Designing a minibinder against an acyl-CoA thioesterase

An exposed strand edge needs backbone hydrogen bonds, while the nonpolar patches and charged groups around it need matching side chains. This site, on an acyl-CoA thioesterase from Actinomycetota, asks a 76-residue minibinder to supply both.

Target sequence: MRRPGLRAPRPHRRQGEHGMSYVHSERVRFGDLDANRHLNNVVFLRYFETARIAYLRELVPGHDPSNPQTDEYGVIFAECHINYRSPVRFDEQVDVGCSIGTVRRSSFRVQFEMRVDGRLVAEGYGVLVGFDYTSDSARQLPQELHDRLLQESGEGEQAAAGA

Starting binder: GYSMTITNSRDALKYLARKFKEWEENGPSPEHQQARQQLELFAYMNRLHGGALFRHISRDLSPEDREVLERFLRSQ

Structure prediction before any mutation:
């Protein structure tokens, strides 16, 4: 058995807090800054990527974005809407909260809020589309994933429209 | 604060290809800074998916627009 390395645990929040189902945290590294000494706008997307992949793997543990050709739950990150509310600086901790928003037959939204010590620094959502990496084409979301996303999007998504 | 939307559609990429070509020909300008940021975010999203995003969308692009975007992607 290989000797494990010591690593500080990352704090995260559980579902239900502040309306977000999943929380992932990142410490801003010096290499993450732009020339103005603020967190680079692209790095916000990287933090969101890490958070949403971890979240999706909790929902469907078989999801493996590192092996997309065989991933039964393959999705592609097709759209991003992000509001940058406040600059983020070196050595701050960014808490990335995620939740599932609108779920459709072939796509869904992952909503996010990013906070530094409670201060909202970014918010928005990404659109993920079911995707077949063997043909590089969109497809319907696999049934298991679609069902789990509907369950995760909350109790009220059916109440006003169809119940 | 400010907002940004990255929509990875044929029409959006056609627009961005035109703006990058204008930037290549005429040099940097304030009018093209936002388009360049959108292209950088597109390039990140495309790398995230091993190039699959561009391969999927580029099927619908003209050969000229595809070549411009390929040049941008290689420069990143």
């Amino acid at each position: 058995m290989r000797r494990p390395g010591l690593r500080a645990p990352r704090p995260h929040r559980r579902q239900g807090e502040h309306g977000m189902s999943y929380v992932h945290s990142e410490r801003v590294r010096f290499g993450d800054l732009d020339a103005n000494r603020h967190l680079n706008n692209v790095v916000f997307l990287r933090y969101f990527e890490t958070a949403r992949i971890a979240y999706l793997r909790e929902l469907v543990p078989g999801h493996d974005p590192s092996n997309p050709q065989t991933d039964e739950y393959g999705v592609i990150f097709a759209e991003c809407h992000i509001n940058y509310r406040s600059p983020v600086r070196f050595d701050e901790q960014v808490d990335v909260g995620c939740s599932i928003g609108t779920v459709r037959r072939s796509s869904f939204r992952v909503q996010f809020e990013m906070r530094v010590d409670g201060r909202l620094v970014a918010e928005g959502y990404g659109v993920l589309v079911g995707f077949d990496y063997t043909s590089d084409s969109a497809r319907q979301l696999p049934q298991e994933l679609h069902d789990r996303l509907l369950q995760e999007s909350g109790e009220g998504e059916q109440a006003a429209a169809g119940a | 604060g400010y907002s940004m939307t990255i929509t990875n559609s044929r029409d959006a990429l056609k627009y961005l290809a035109r703006k990058f070509k204008e930037w290549e020909e005429n040099g940097p300008s304030p009018e093209h800074q936002q388009a360049r940021q959108q292209l950088e975010l597109f390039a990140y999203m495309n790398r995230l998916h091993g190039g699959a995003l561009f391969r999927h969308i580029s099927r619908d692009l003209s050969p000229e627009d595809r070549e411009v975007l390929e040049r941008f992607l290689r420069s990143q």

The binder pairs its strand with target residues A78 to Y84, lays its second helix across target V42, L45, E49 and F77, and reaches F131 and D136 with its third. Each design is compared with the reference, the best binder so far. All structures and changes in binding here are computed, not measured.

1. H49M with A52G gives a far poorer predicted binder. In the reference, binder H49 hydrogen-bonds to target Y133 and the F77 backbone, while binder A52 rests against F131 and Y133. The mutant cannot be placed reliably. Methionine may forfeit those bonds and glycine may loosen the third helix, but their effects cannot be separated.

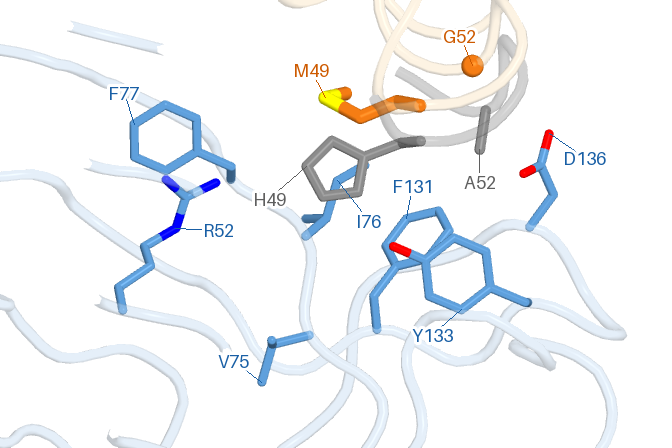
H49M and A52G near target I76, F77, F131 and Y133, with old side chains gray, new ones orange and target residues blue. Dashes in these pictures mark polar contacts in a single prediction; a bond that most other predictions lack is treated as absent in the text.

2. With T5V and H49L, the modelled interface deteriorates sharply. Binder T5 normally hydrogen-bonds to target H81, so both mutations replace a bonding side chain with hydrocarbon. Either could be responsible, and there is no dependable structure to inspect.

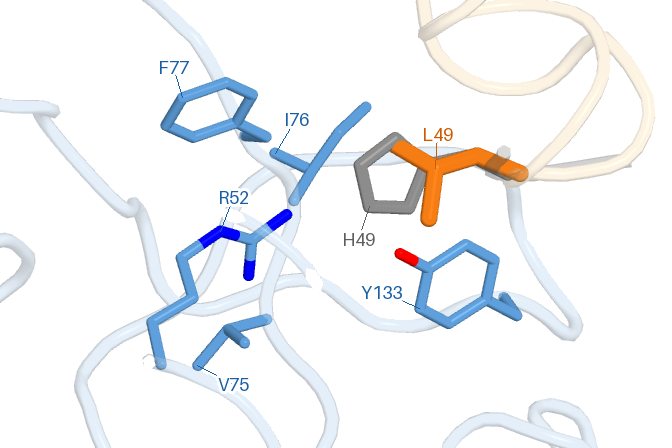
H49L beside target I76, F77 and Y133.

3. R55K is expected to hurt. Binder R55, in the third helix, forms a salt bridge with target D136. Lysine keeps the charge, so arginine's reach or broad charged tip may matter, although the mutant's placement is uncertain.

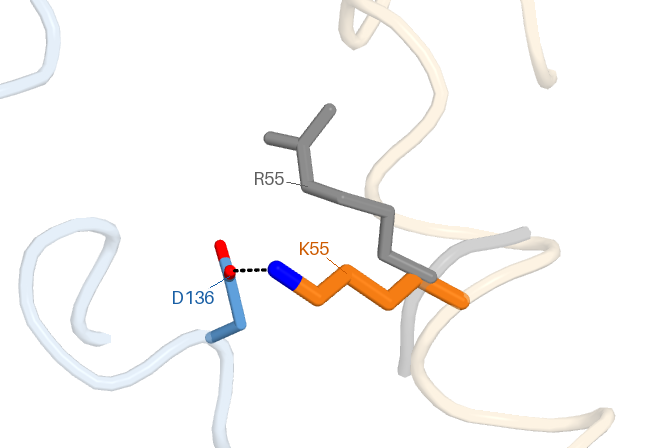
R55K beside target D136.

4. G1S with N8V makes a better predicted binder, which becomes the reference. Binder N8 loses its hydrogen bonds to target A78, and the strand slips two residues: binder M4 now pairs with target Y84, I6 pairs with I82, and S9 meets E79. V8 only grazes the target and S1 has no lasting contact. Valine's preference for strands may contribute, but neither mutation is tested alone.

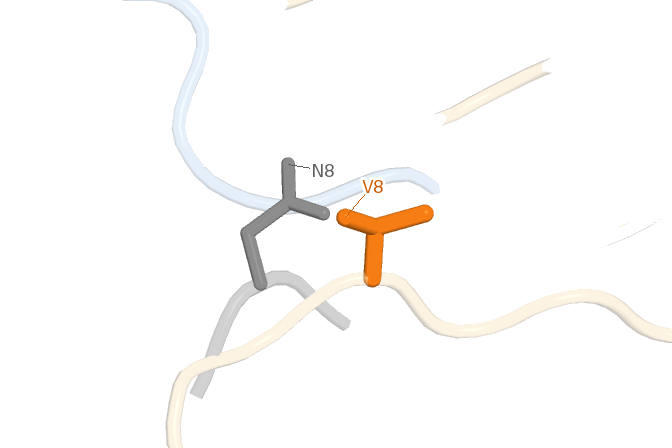
N8V, with the old binder laid onto the new pose.

5. I6V leaves predicted binding about level and is not kept. The strand slides back, with binder V6 pairing with target C80 instead of I82, and binder Y2 with Y84. Both alignments thus seem workable, so the slip alone may not explain the previous gain.

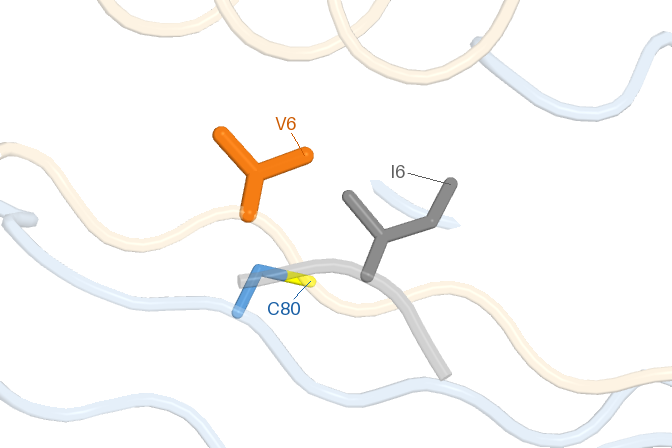
I6V beside target C80, with the old binder laid onto the new pose.

6. M4Y improves the modelled interface and is carried forward. Like methionine, binder Y4 pairs with the backbone of target Y84 and lies against that residue. It adds a hydrogen bond to target N41, while binder V8 settles against C80. The new bond or a snugger strand could account for the gain.

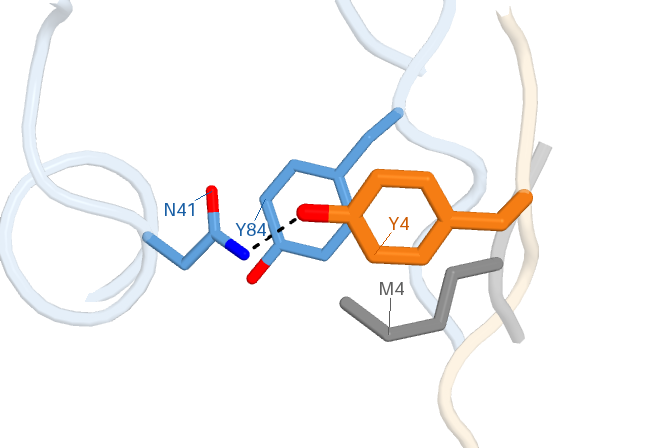
M4Y beside target N41 and Y84.

7. Together, S3P, I6L and H49Q are expected to help, and all enter the reference. Binder P3 gives up a hydrogen bond to target R85, and L6 preserves the contacts with I82 and Y84. Binder Q49 still bonds to the F77 backbone, though no longer to Y133. The bond from binder Y4 to N41 also disappears. These changes are mostly losses and do not explain the improvement.

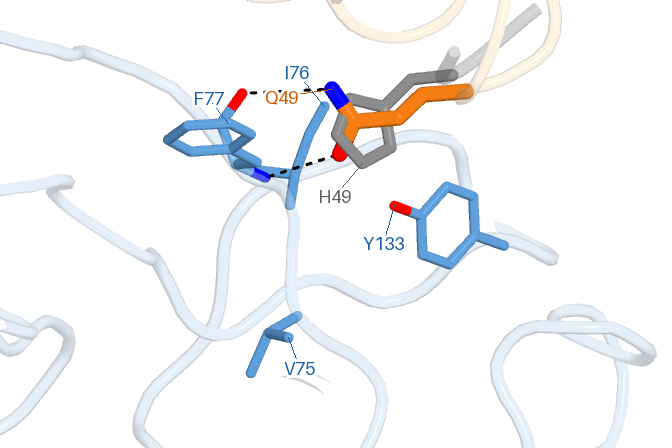
H49Q beside target I76, F77 and Y133.

8. Q49Y yields a poorer predicted binder. Tyrosine hydrogen-bonds to target R52 and touches Y133, but gives up the bond to the F77 backbone. Binder A52 and L53 also lose touch with target Y133 and I76, respectively. The missing backbone bond and crowding by the ring are both plausible causes, and glutamine stays.

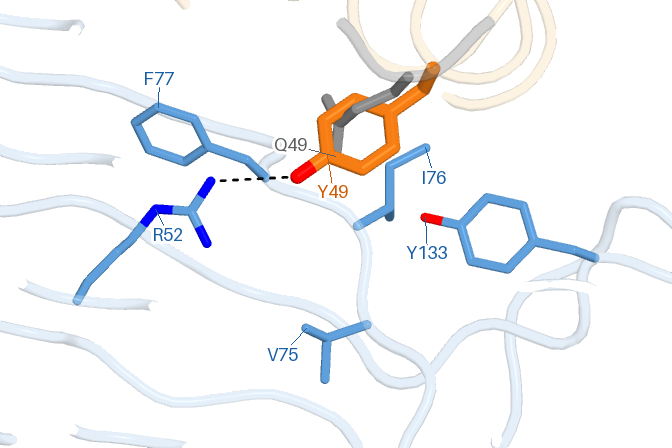
Q49Y among target R52, I76, F77 and Y133.

9. With L48Q and H56F, the modelled interface improves, making this design the reference. Binder Q48 stays against target E49 and adds a hydrogen bond that leucine cannot offer. Binder F56 keeps histidine's contacts with I76 and F131 and extends to V129 and A138. An amide suits the acid and a phenyl ring suits the nonpolar patch, so either or both may contribute.

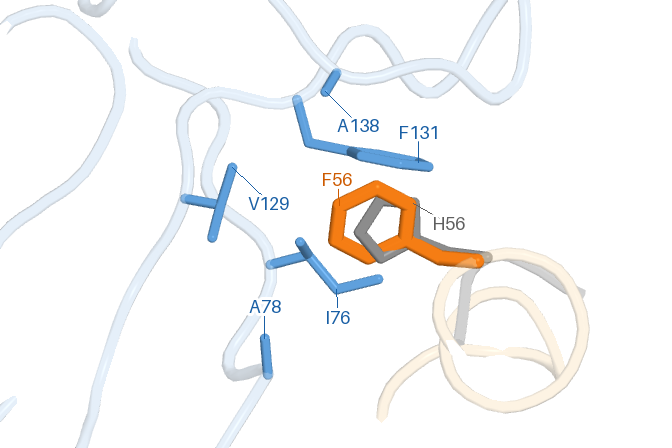
H56F among target I76, V129, F131 and A138.

10. D11S with I57L makes no appreciable difference to predicted binding, and the reference stands. Binder position 11, in the first helix, has no stable target contact, and either side chain at 57 merely brushes target A78.

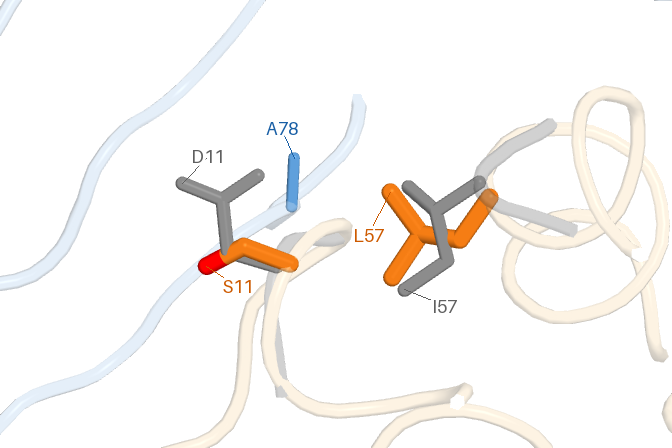
I57L and D11S, with target A78.

11. V8T, L41E and Q49V are expected to hurt badly. Binder T8 keeps its pairing with target C80 and adds a hydrogen bond, but loses valine's packing. Binder E41 bonds to target N41 and Y84, yet leaves V42 and puts a charge beside nonpolar L45. V49 cannot make glutamine's bond to the F77 backbone, and binder F56 loses I76 and V129. The new polar contacts apparently fail to repay these costs, though no single mutation can be blamed.

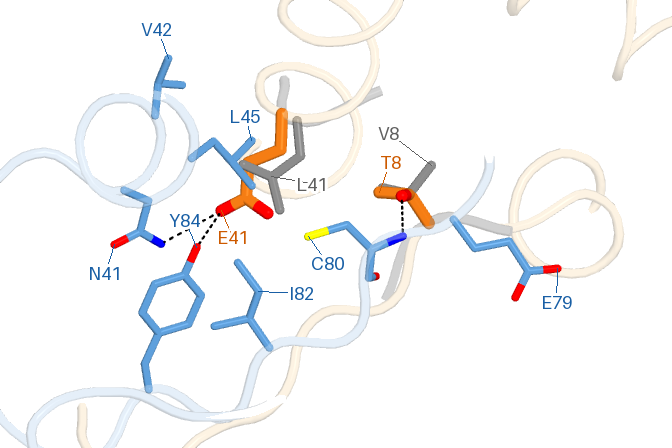
L41E and V8T near target N41, V42, L45, C80 and Y84.

12. W23Y with I57L is neither a better nor a poorer predicted binder, and is set aside. Binder position 23 makes no sustained contact, and L57 again skims target A78. Binder T5 gains contact with H81, to no evident benefit.

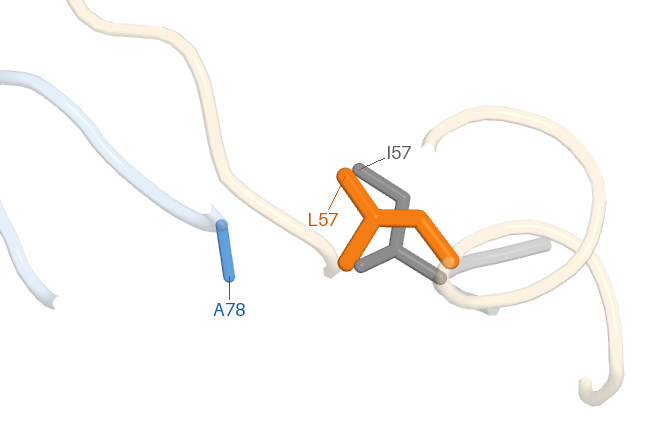
I57L beside target A78.

13. After T7S and R66K, the modelled interface holds steady, so neither is adopted. Serine preserves the binder strand's hydrogen bond to target H81, and position 66, in the fourth helix, does not engage the target.

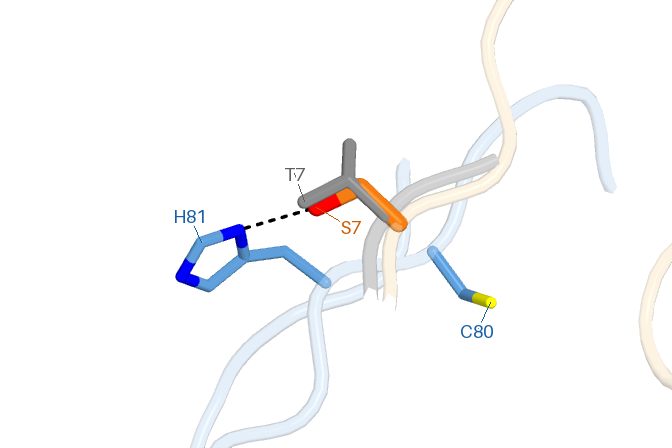
T7S beside target C80 and H81.

14. T7S alone is expected to be neutral, leaving the reference unchanged. Binder S7 bonds to and lies against target H81, while V8 loses its packing with C80. A hydroxyl seems sufficient at position 7, with or without threonine's methyl group.

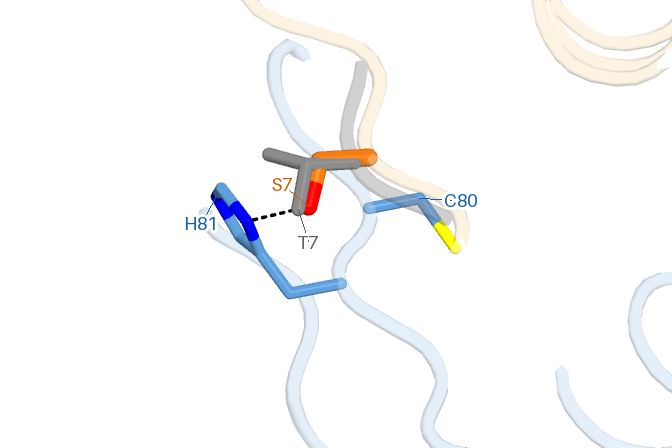
T7S with target C80 and H81.

15. K14R with Q34L leaves predicted binding much the same, and neither is retained. These positions, in the binder's first and second helices, have no persistent target contact before or after.

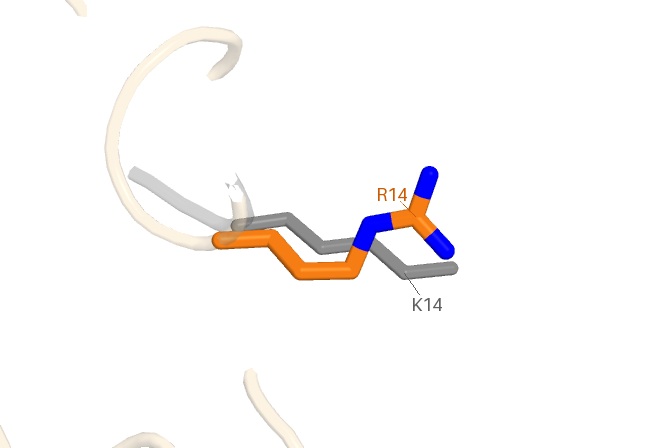
K14R on the binder.

16. Q48K with I57V gives a comparable predicted binder, so the reference remains. Binder K48 trades glutamine's hydrogen bond and packing with target E49 for a salt bridge, while V57 loses the faint contact with A78. The cost of drawing charges out of water may offset their attraction.

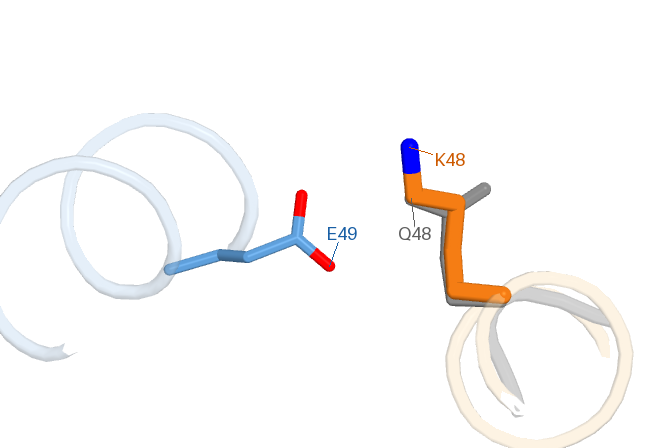
Q48K beside target E49.

The best binder overall is design 9, which carries G1S, S3P, M4Y, I6L, N8V, L48Q, H49Q and H56F. It is a far better predicted binder than the start, and its interface is modelled with confidence.

Final binder: SYPYTLTVSRDALKYLARKFKEWEENGPSPEHQQARQQLELFAYMNRQQGGALFRFISRDLSPEDREVLERFLRSQ

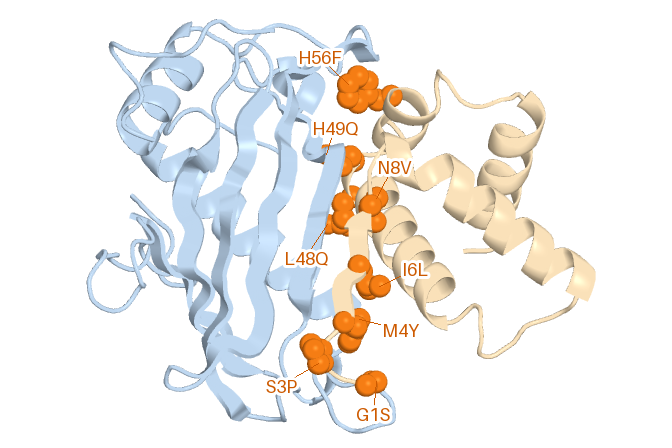
The final complex, with the target pale blue, the binder pale orange and side chains that differ from the start as orange spheres.

The predictions favor a binder strand whose positions 4, 6 and 8 pair with target Y84, I82 and C80, with tyrosine at 4, aliphatic side chains at 6 and 8, and small hydroxyl residues at 5 and 7 facing N83 and H81. In the second helix, binder L41, Y44 and M45 cover the nonpolar surface around target L45, while glutamine or lysine at 48 meets target E49. Binder position 49 appears to need a hydrogen-bond donor that fits against the F77 backbone, as glutamine and histidine do. In the third helix, the favored design has alanine at 52 against target Y133, arginine at 55 for D136, and phenylalanine at 56 on the patch around F131.

The predictions disfavor tyrosine at binder position 49 and lysine at 55. They also argue against nonpolar residues at 49 and, less certainly, glutamate at 41 or glycine at 52, all seen only alongside other mutations. Changing positions that have little target contact generally offers no expected gain.